# Shaping a nanobody to an antitoxin's toxin-binding domain

A tryptophan in one of the target's helices marks this binding site, surrounded by small nonpolar side chains, arginines and neighboring loops. The target is an Xre/MbcA/ParS-like toxin-binding domain-containing antitoxin from Actinomycetes, and the binder is a 121-residue nanobody. All structures and binding outcomes here are computed, and none has been checked by experiment.

Target sequence: MSLAPGGPRHRTDSVMIDTADIVRELNDLLTPRIVAGMAGKKDPGQARKWANGSLAVPPPEQERLRFAYDLLKQIESAHRRSVAQAWAITVNPRLGYTTPVKAIREERFNEAAAAMRALLEEAYDG

Starting nanobody sequence: QVQLQESGGGLVQAGGSLRLSCAASRSGSIIILMNWYRQPPGMQRELVATIIDLGITTYADSVKGRFTISRDRARNTVYLQMNSLKPEDTGVYYCNALAQNPISGSLKFYWGQGTQVTVSS

This is the structural model for those sequences.
Amino acid sequence: MSLAPGGPRHRTDSVMIDTADIVRELNDLLTPRIVAGMAGKKDPGQARKWANGSLAVPPPEQERLRFAYDLLKQIESAHRRSVAQAWAITVNPRLGYTTPVKAIREERFNEAAAAMRALLEEAYDG
Amino acid sequence: QVQLQESGGGLVQAGGSLRLSCAASRSGSIIILMNWYRQPPGMQRELVATIIDLGITTYADSVKGRFTISRDRARNTVYLQMNSLKPEDTGVYYCNALAQNPISGSLKFYWGQGTQVTVSS
Repeated sequence: MSLAPGGPRHRTDSVMIDTADIVRELNDLLTPRIVAGMAGKKDPGQARKWANGSLAVPPPEQERLRFAYDLLKQIESAHRRSVAQAWAITVNPRLGYTTPVKAIREERFNEAAAAMRALLEEAYDG
Repeated sequence: QVQLQESGGGLVQAGGSLRLSCAASRSGSIIILMNWYRQPPGMQRELVATIIDLGITTYADSVKGRFTISRDRARNTVYLQMNSLKPEDTGVYYCNALAQNPISGSLKFYWGQGTQVTVSS
């Protein structure tokens, strides 16, 4: 972690990154099908077009995707890629036994952030 | 709490095969991923393979193409099929799970006690 000491890491990371690059990384992490679904779309082709820049991401979808990116990158940084992947697609009791990707699709951002913080505070050996 | 029990280790000739098993205790905890680690003699533990829900698997470069991780959900058991074994695969193999408390949502890693794999040249 990686930015200047003492800076507001979460607010600036995704804002500084182009939306197409964010979607490309999300597609690599979760697949286009899950990324499209998280943004409320049925067609994985939308996530692919967003990633290559041939389609603009509308503001509500962009909010969901940037939120997801910030959360998953924090988990990846604290642990590793597979932990972020598994967390995103596994039912979570803090989310009423829905998955984090579903919670983000439903714009339950505060609940998803709280569930992520619980992971970052508790997941260690022993 | 999750308890993990490995089995299937042993002595094998180079080029041979072994299948490791890891049985997870029945608990209320939600297992979100399972890992195999190994500890070669005199070295630090290293991640070998991971399996998550939806069947997504990943492997260390040194075992890719030779090892396969799989899960039997009915038996709550994870397997590591190890083919084309080499002397450098020698070590203690540990099963590891990341599991979530079903009430609090707290996440912790749990470890088995390990099973010895020795590959003779």

Residues are numbered sequentially along each chain, without an antibody numbering scheme. Mutations are always in the nanobody, and each mutant is compared with the parent sequence, meaning the best design so far.

## 1. Leu33Ile + Gly105Tyr

Leu33 in CDR1 packs against target Val83 and Ala86, while Gly105 in CDR3 grazes target Pro93 and Arg94. What follows from Leu33Ile + Gly105Tyr?

Prediction: The modelled interface deteriorates sharply, leaving no reliable pose. Isoleucine's branching near the backbone may fit the helix poorly, or tyrosine may crowd the loop.

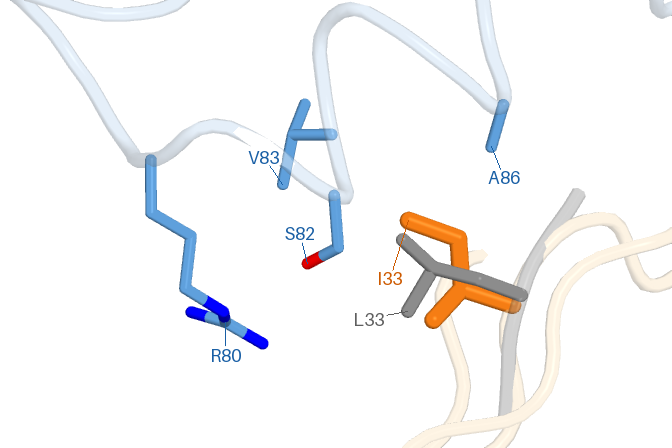
Leu33Ile, laid onto the parent pose near target Arg80, Ser82, Val83 and Ala86, with the old side chain gray, the new one orange and target residues blue. Only one of the repeated predictions is pictured each time, with dashes for its possible hydrogen bonds; only those that persist from model to model count as bonds in the text.

## 2. Leu54Ser + Pro102Leu

Leu54 in CDR2 rests on target Ile89, and the backbone of Pro102 in CDR3 hydrogen-bonds to target Tyr97. How does Leu54Ser + Pro102Leu compare?

Prediction: This mutant is expected to be a weaker binder. Its placement is too uncertain to read contacts from, so either mutation could be responsible.

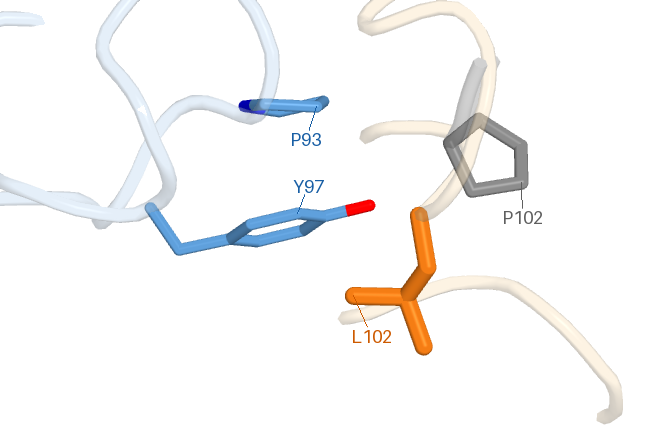
Pro102Leu beside target Pro93 and Tyr97.

## 3. Ile32Leu + Ser106Arg

Ile32 in CDR1 lies against target Ala86, Trp87 and Thr90, and Ser106 in CDR3 brushes target Glu122. What does Ile32Leu + Ser106Arg do?

Prediction: The modelled interface improves greatly, and this becomes the parent sequence. Leu32 keeps the same partners, while Arg106 only skims target Arg94 and Glu122. The contacts do not explain so large a gain, though a better leucine fit or attraction to the glutamate could contribute.

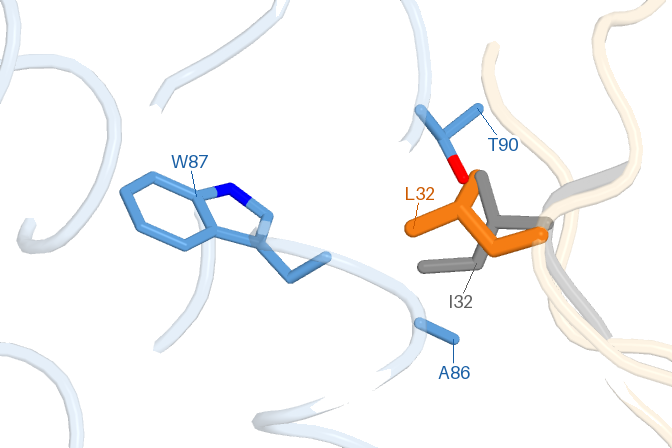
Ile32Leu with target Ala86, Trp87 and Thr90.

## 4. Asp53Thr + Leu54Ser

In the new parent's CDR2, Asp53 grazes target Ile89, and Leu54 packs against target Leu30, Ile34 and Ile89. Where does Asp53Thr + Leu54Ser lead?

Prediction: Expected affinity is essentially unchanged, and the parent stays. Thr53 hydrogen-bonds to target Thr90, Ser54 only brushes Ile89, and nanobody Ile30 leaves target Val91. The new bond may offset the lost packing.

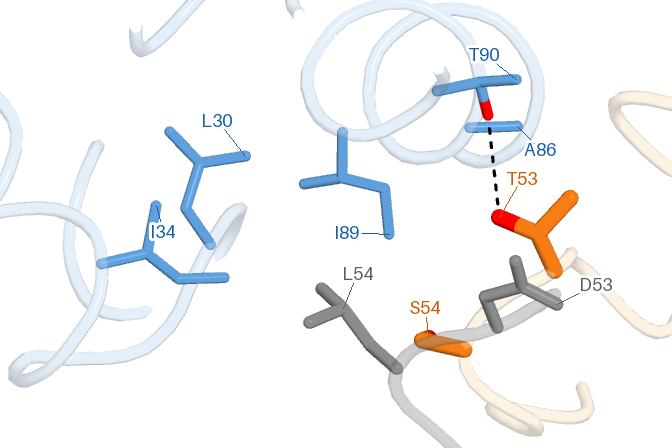
Asp53Thr and Leu54Ser near target Leu30, Ile34, Ala86, Ile89 and Thr90.

## 5. Leu54Val + Pro102Gln

Leu54 covers that same nonpolar patch, and Pro102 makes its backbone bond to target Tyr97. What is the effect of Leu54Val + Pro102Gln?

Prediction: The pair is expected to reduce affinity substantially. Val54 reaches only Ile89, and Gln102 keeps the backbone bond. Nanobody Tyr37 gains a bond to target Arg80, but CDR1 loses packing on target Trp87, Val91 and Pro93, which may be the greater cost.

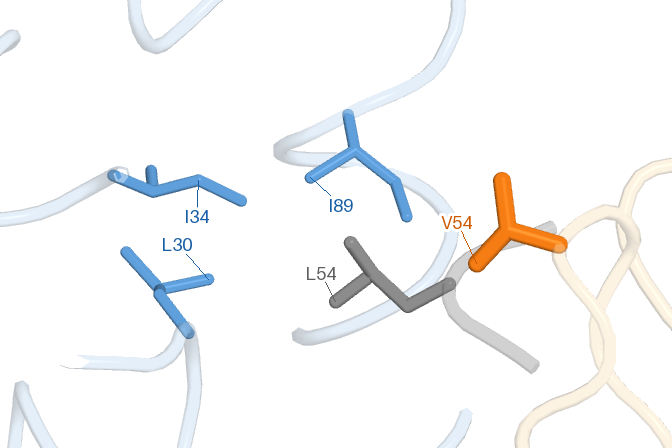
Leu54Val with target Leu30, Ile34 and Ile89.

## 6. Leu33Gly + Ser104Glu

Leu33 sits on target Ser82, Val83 and Ala86, while Ser104 in CDR3 lightly touches target Arg94. How does Leu33Gly + Ser104Glu fare?

Prediction: A much weaker binder is expected, with no dependable pose. Glycine removes the side chain covering the helix, a loss that any attraction between glutamate and Arg94 apparently cannot repay.

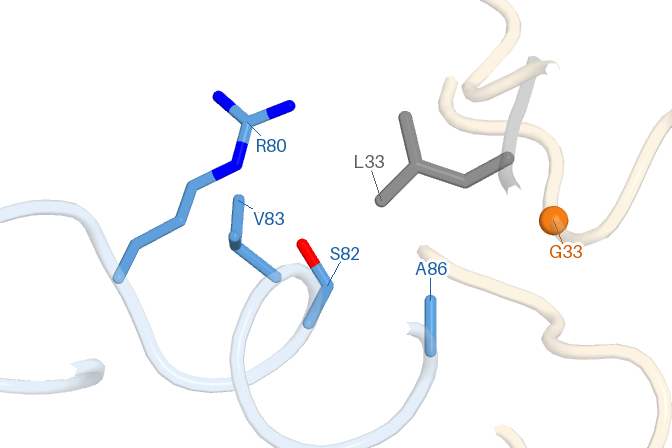
Leu33Gly near target Arg80, Ser82, Val83 and Ala86.

## 7. Asn35His + Asp53Lys

Asn35 in CDR1 hydrogen-bonds to target Arg80, and Asp53 lies at the edge of target Ile89. What comes of Asn35His + Asp53Lys?

Prediction: The modelled interface deteriorates markedly. His35 still bonds to Arg80 and nanobody Tyr37 joins it, but nanobody Leu47 no longer packs there. Lys53 merely grazes target Ile89 and Thr90. These modest shifts leave the size of the drop unexplained.

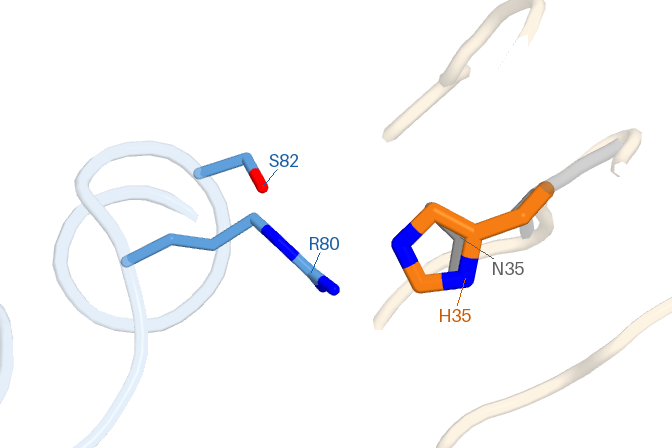
Asn35His beside target Arg80 and Ser82.

## 8. Leu33Gly + Gly105Ile

Leu33 packs on the target helix at Ser82, Val83 and Ala86, and Gly105 makes a backbone hydrogen bond to target Arg94. What happens with Leu33Gly + Gly105Ile?

Prediction: Expected affinity falls steeply, and the model cannot place the nanobody with confidence. Lost leucine packing is again a plausible cause. Isoleucine may also restrict a backbone shape that glycine adopts easily.

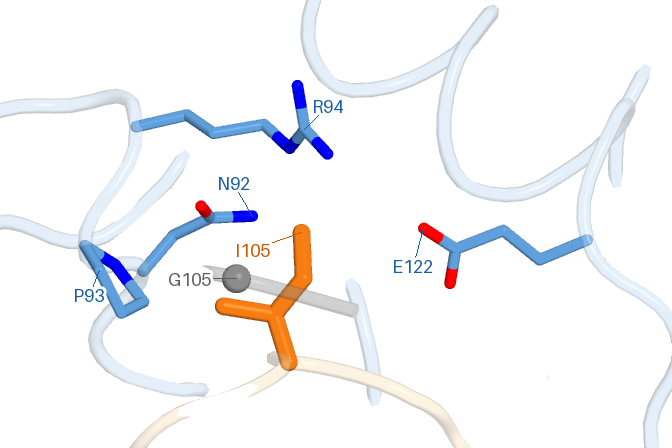
Gly105Ile among target Asn92, Pro93, Arg94 and Glu122.

## 9. Ile30Val + Leu33Thr

The nanobody's Ile30, in CDR1, contacts target Val91, Pro93 and Tyr97, while Leu33 covers Ser82, Val83 and Ala86. How does the interface respond to Ile30Val + Leu33Thr?

Prediction: It deteriorates severely in the model. Val30 retains only Pro93, and Thr33 just skims the helix. Nanobody Leu32 leaves target Trp87, and nanobody Gln100 loses target Asn92 and Pro93. Despite new bonds to target Arg80 and Glu122, the shorter side chains seem to loosen the central packing.

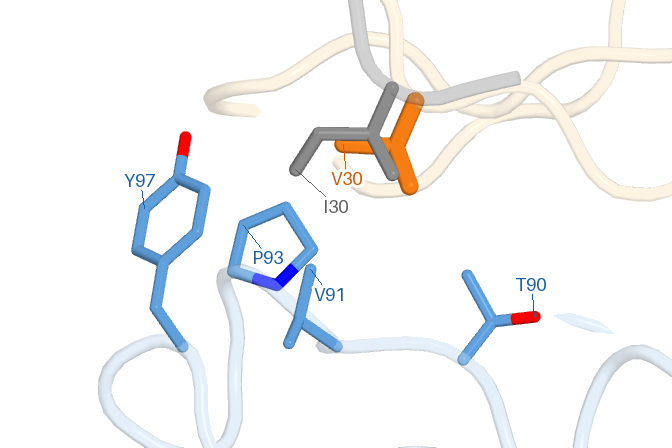
Ile30Val with target Thr90, Val91, Pro93 and Tyr97.

## 10. Leu32Ile + Leu54Ser

Leu32 packs against target Ala86, Trp87 and Thr90, and Leu54 against target Leu30, Ile34 and Ile89. What does Leu32Ile + Leu54Ser bring?

Prediction: This is expected to be a far weaker binder, and no credible pose emerges. Ser54 was tolerated alongside Thr53 in mutant 4, so suspicion falls on Ile32, although Thr53 may have masked a cost there.

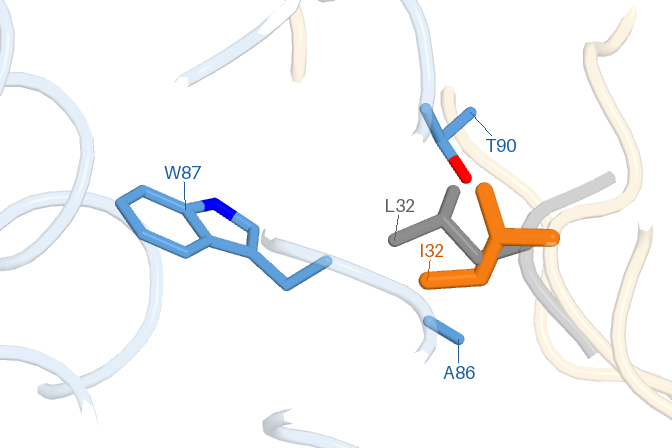
Leu32Ile beside target Ala86, Trp87 and Thr90.

## 11. Ile52Ser + Leu54Tyr

Ile52 in CDR2 rests on target Gln85 and Ala86, with Leu54 on the adjoining nonpolar patch. What results from Ile52Ser + Leu54Tyr?

Prediction: The mutations are expected to reduce affinity greatly. Ser52 hardly reaches Ala86, and Tyr54 packs only on Ile89. CDR3 gains contacts, including a salt bridge from Arg106 to target Glu121, but Leu32 loses target Trp87 and Gln100 loses target Asn92 and Pro93. The nanobody may have shifted away from its central contacts.

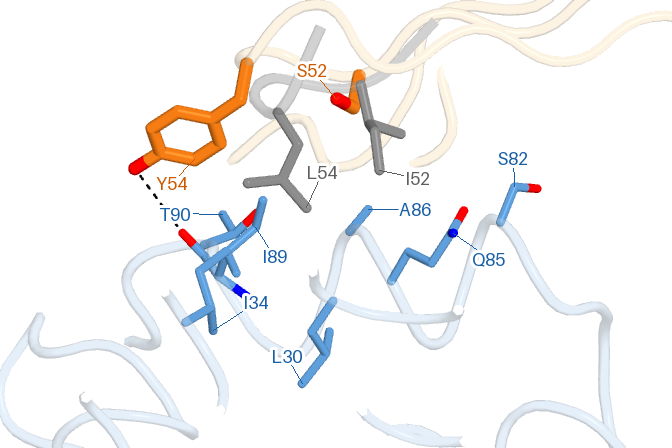
Ile52Ser and Leu54Tyr near target Leu30, Ile34, Ser82, Gln85, Ala86, Ile89 and Thr90.

## 12. Ile56Asp + Leu107Tyr

Ile56 in CDR2 brushes target Leu29 and Gln85, and Leu107 in CDR3 packs on target Leu119. How does Ile56Asp + Leu107Tyr perform?

Prediction: The pair is expected to enhance affinity and is carried into the parent sequence. Tyr107 hydrogen-bonds to target Trp87 and Asn92, packs against Trp87, Ala118, Leu119 and Ala123, and bonds through its backbone to Glu122. Asp56 only grazes Gln85, so the likelier contributor is tyrosine, whose ring and hydroxyl suit a pocket with both nonpolar and polar groups.

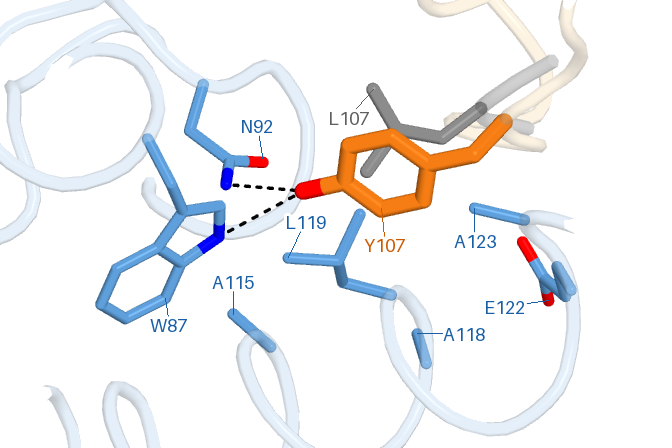
Leu107Tyr among target Trp87, Asn92, Ala115, Ala118, Leu119, Glu122 and Ala123.

## 13. Leu54Ala + Pro102Ala

Leu54 now packs only on target Ile89, and Pro102 still bonds through its backbone to target Tyr97. What follows from Leu54Ala + Pro102Ala?

Prediction: A stronger binder is expected, and both mutations join the parent sequence. Ala54 just touches Ile89, while Ala102 preserves the backbone bond. Nanobody Asp56 now packs on and hydrogen-bonds to target Gln85. Nanobody Tyr37 bonds to the backbone of target Gly126, as Trp111 loses its packing there. The small side chains may let the loops settle more closely.

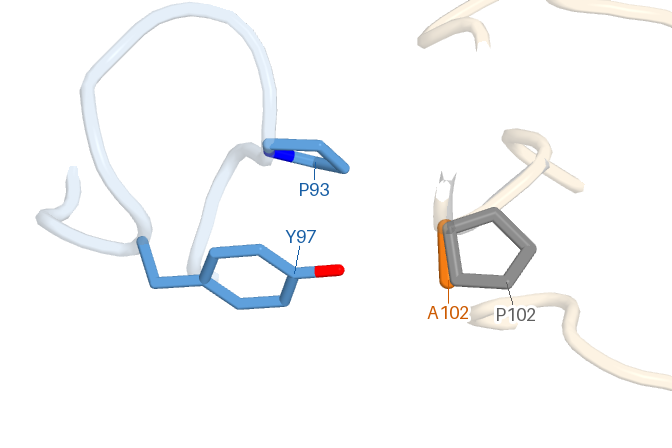
Pro102Ala beside target Pro93 and Tyr97.

## 14. Leu32Ile + Ala102Val

Leu32 contacts target Ala86, Trp87 and Thr90, and Ala102 holds the backbone bond to target Tyr97. What does Leu32Ile + Ala102Val do?

Prediction: The modelled interface deteriorates. Ile32 misses Trp87, Val102 loses the Tyr97 bond, and the bonds to target Gln85 and Gly126 disappear, although some contacts form elsewhere. Both new residues branch next to the backbone, which may hinder a close fit.

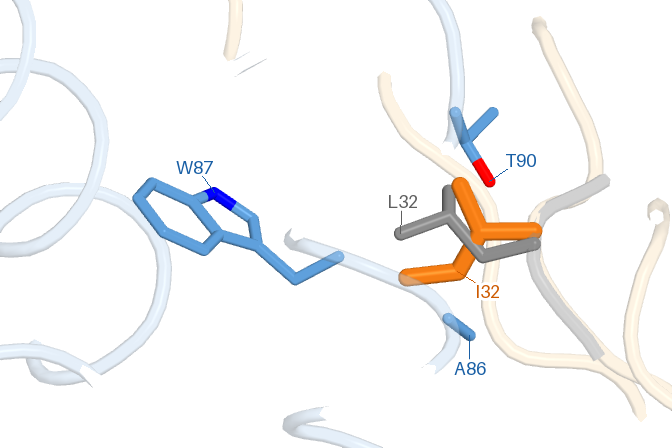
Leu32Ile with target Ala86, Trp87 and Thr90.

## 15. Gln100Leu + Tyr107Leu

Gln100 in CDR3 hydrogen-bonds to target Asn92 and packs on Pro93, while Tyr107 fills the pocket by target Trp87 and bonds to both Trp87 and Asn92. How does Gln100Leu + Tyr107Leu compare?

Prediction: Affinity is expected to decline. Leu100 makes only glancing contacts, Leu107 packs on target His79 and Leu119, and nanobody Leu32 slips off Trp87. Leucine side chains cannot hydrogen-bond, so losing the polar links probably matters.

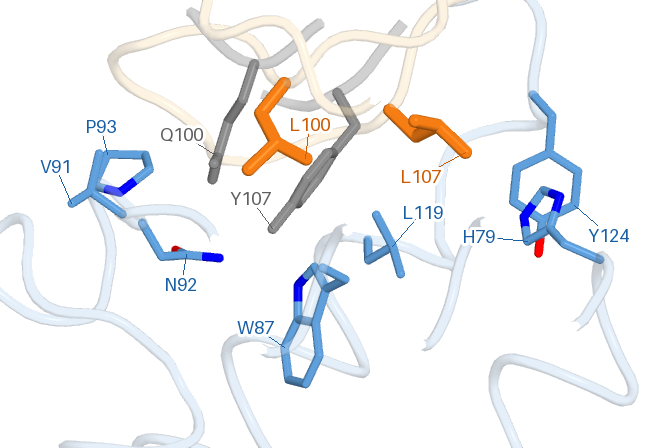
Gln100Leu and Tyr107Leu near target His79, Trp87, Val91, Asn92, Pro93, Leu119 and Tyr124.

## 16. Leu32Ile + Asp56Ile

Leu32 spans target Ala86, Trp87 and Thr90, and Asp56 packs on and hydrogen-bonds to target Gln85. What is the effect of Leu32Ile + Asp56Ile?

Prediction: The mutant is expected to be a weaker binder. Ile32 keeps only Ala86, Ile56 merely brushes target Gln85 and Ile89, and nanobody Thr50 trades its bond to target Arg80 for packing on Ser82. Every return to Ile32 has accompanied a decline, suggesting that leucine fits better, though always with a second mutation present.

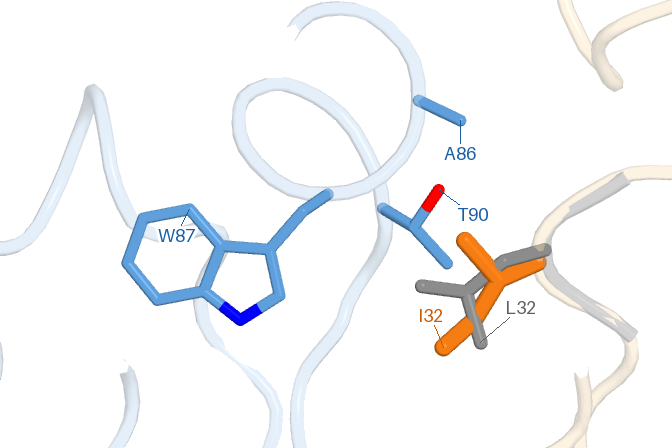
Leu32Ile near target Ala86, Trp87 and Thr90.

## What this target wants from a binder

The best design is mutant 13, which carries Ile32Leu + Leu54Ala + Ile56Asp + Pro102Ala + Ser106Arg + Leu107Tyr. Its interface is modelled with confidence, and it is expected to be a much stronger binder than the starting nanobody.

Final nanobody sequence: QVQLQESGGGLVQAGGSLRLSCAASRSGSIILLMNWYRQPPGMQRELVATIIDAGDTTYADSVKGRFTISRDRARNTVYLQMNSLKPEDTGVYYCNALAQNAISGRYKFYWGQGTQVTVSS

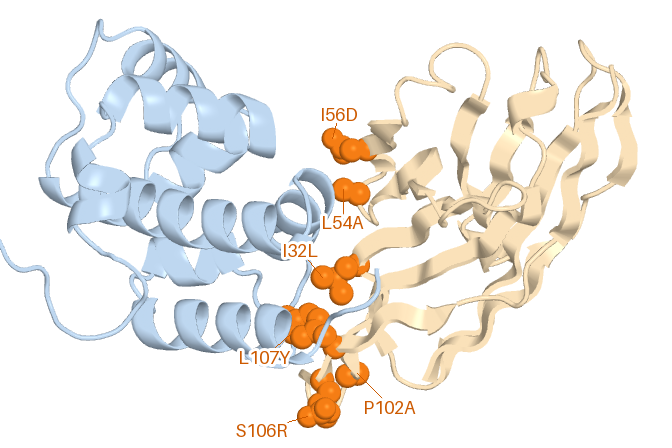
The final complex, with the target pale blue, the nanobody pale orange and side chains that differ from the start shown as orange spheres.

The predictions favor nonpolar cover for the target helix around Val83, Ala86 and Trp87, supplied by the nanobody's Leu32, Leu33 and Ile52, with Ile30 on target Pro93. In CDR3, they favor an aromatic ring with a hydroxyl at 107, which packs on target Trp87 and bonds to it and Asn92. Gln100 also bonds to Asn92, Arg106 lies against target Glu122, and Phe109 covers the target's C-terminal residues.

Polar side chains serve the rim, with nanobody Asn35 and Thr50 meeting target Arg80 and Asp56 meeting target Gln85. Small residues suffice at nanobody positions 54, 102 and 105, the latter two bonding through their backbones to target Tyr97 and Arg94.

Because mutations came in pairs, individual effects remain inferences. With that caution, the predictions disfavor replacing Leu33, returning to isoleucine at 32, putting leucine, glutamine or valine at 102, adding bulk at 105, and exchanging the hydrogen-bonding residues at 56, 100 and 107 for purely nonpolar ones.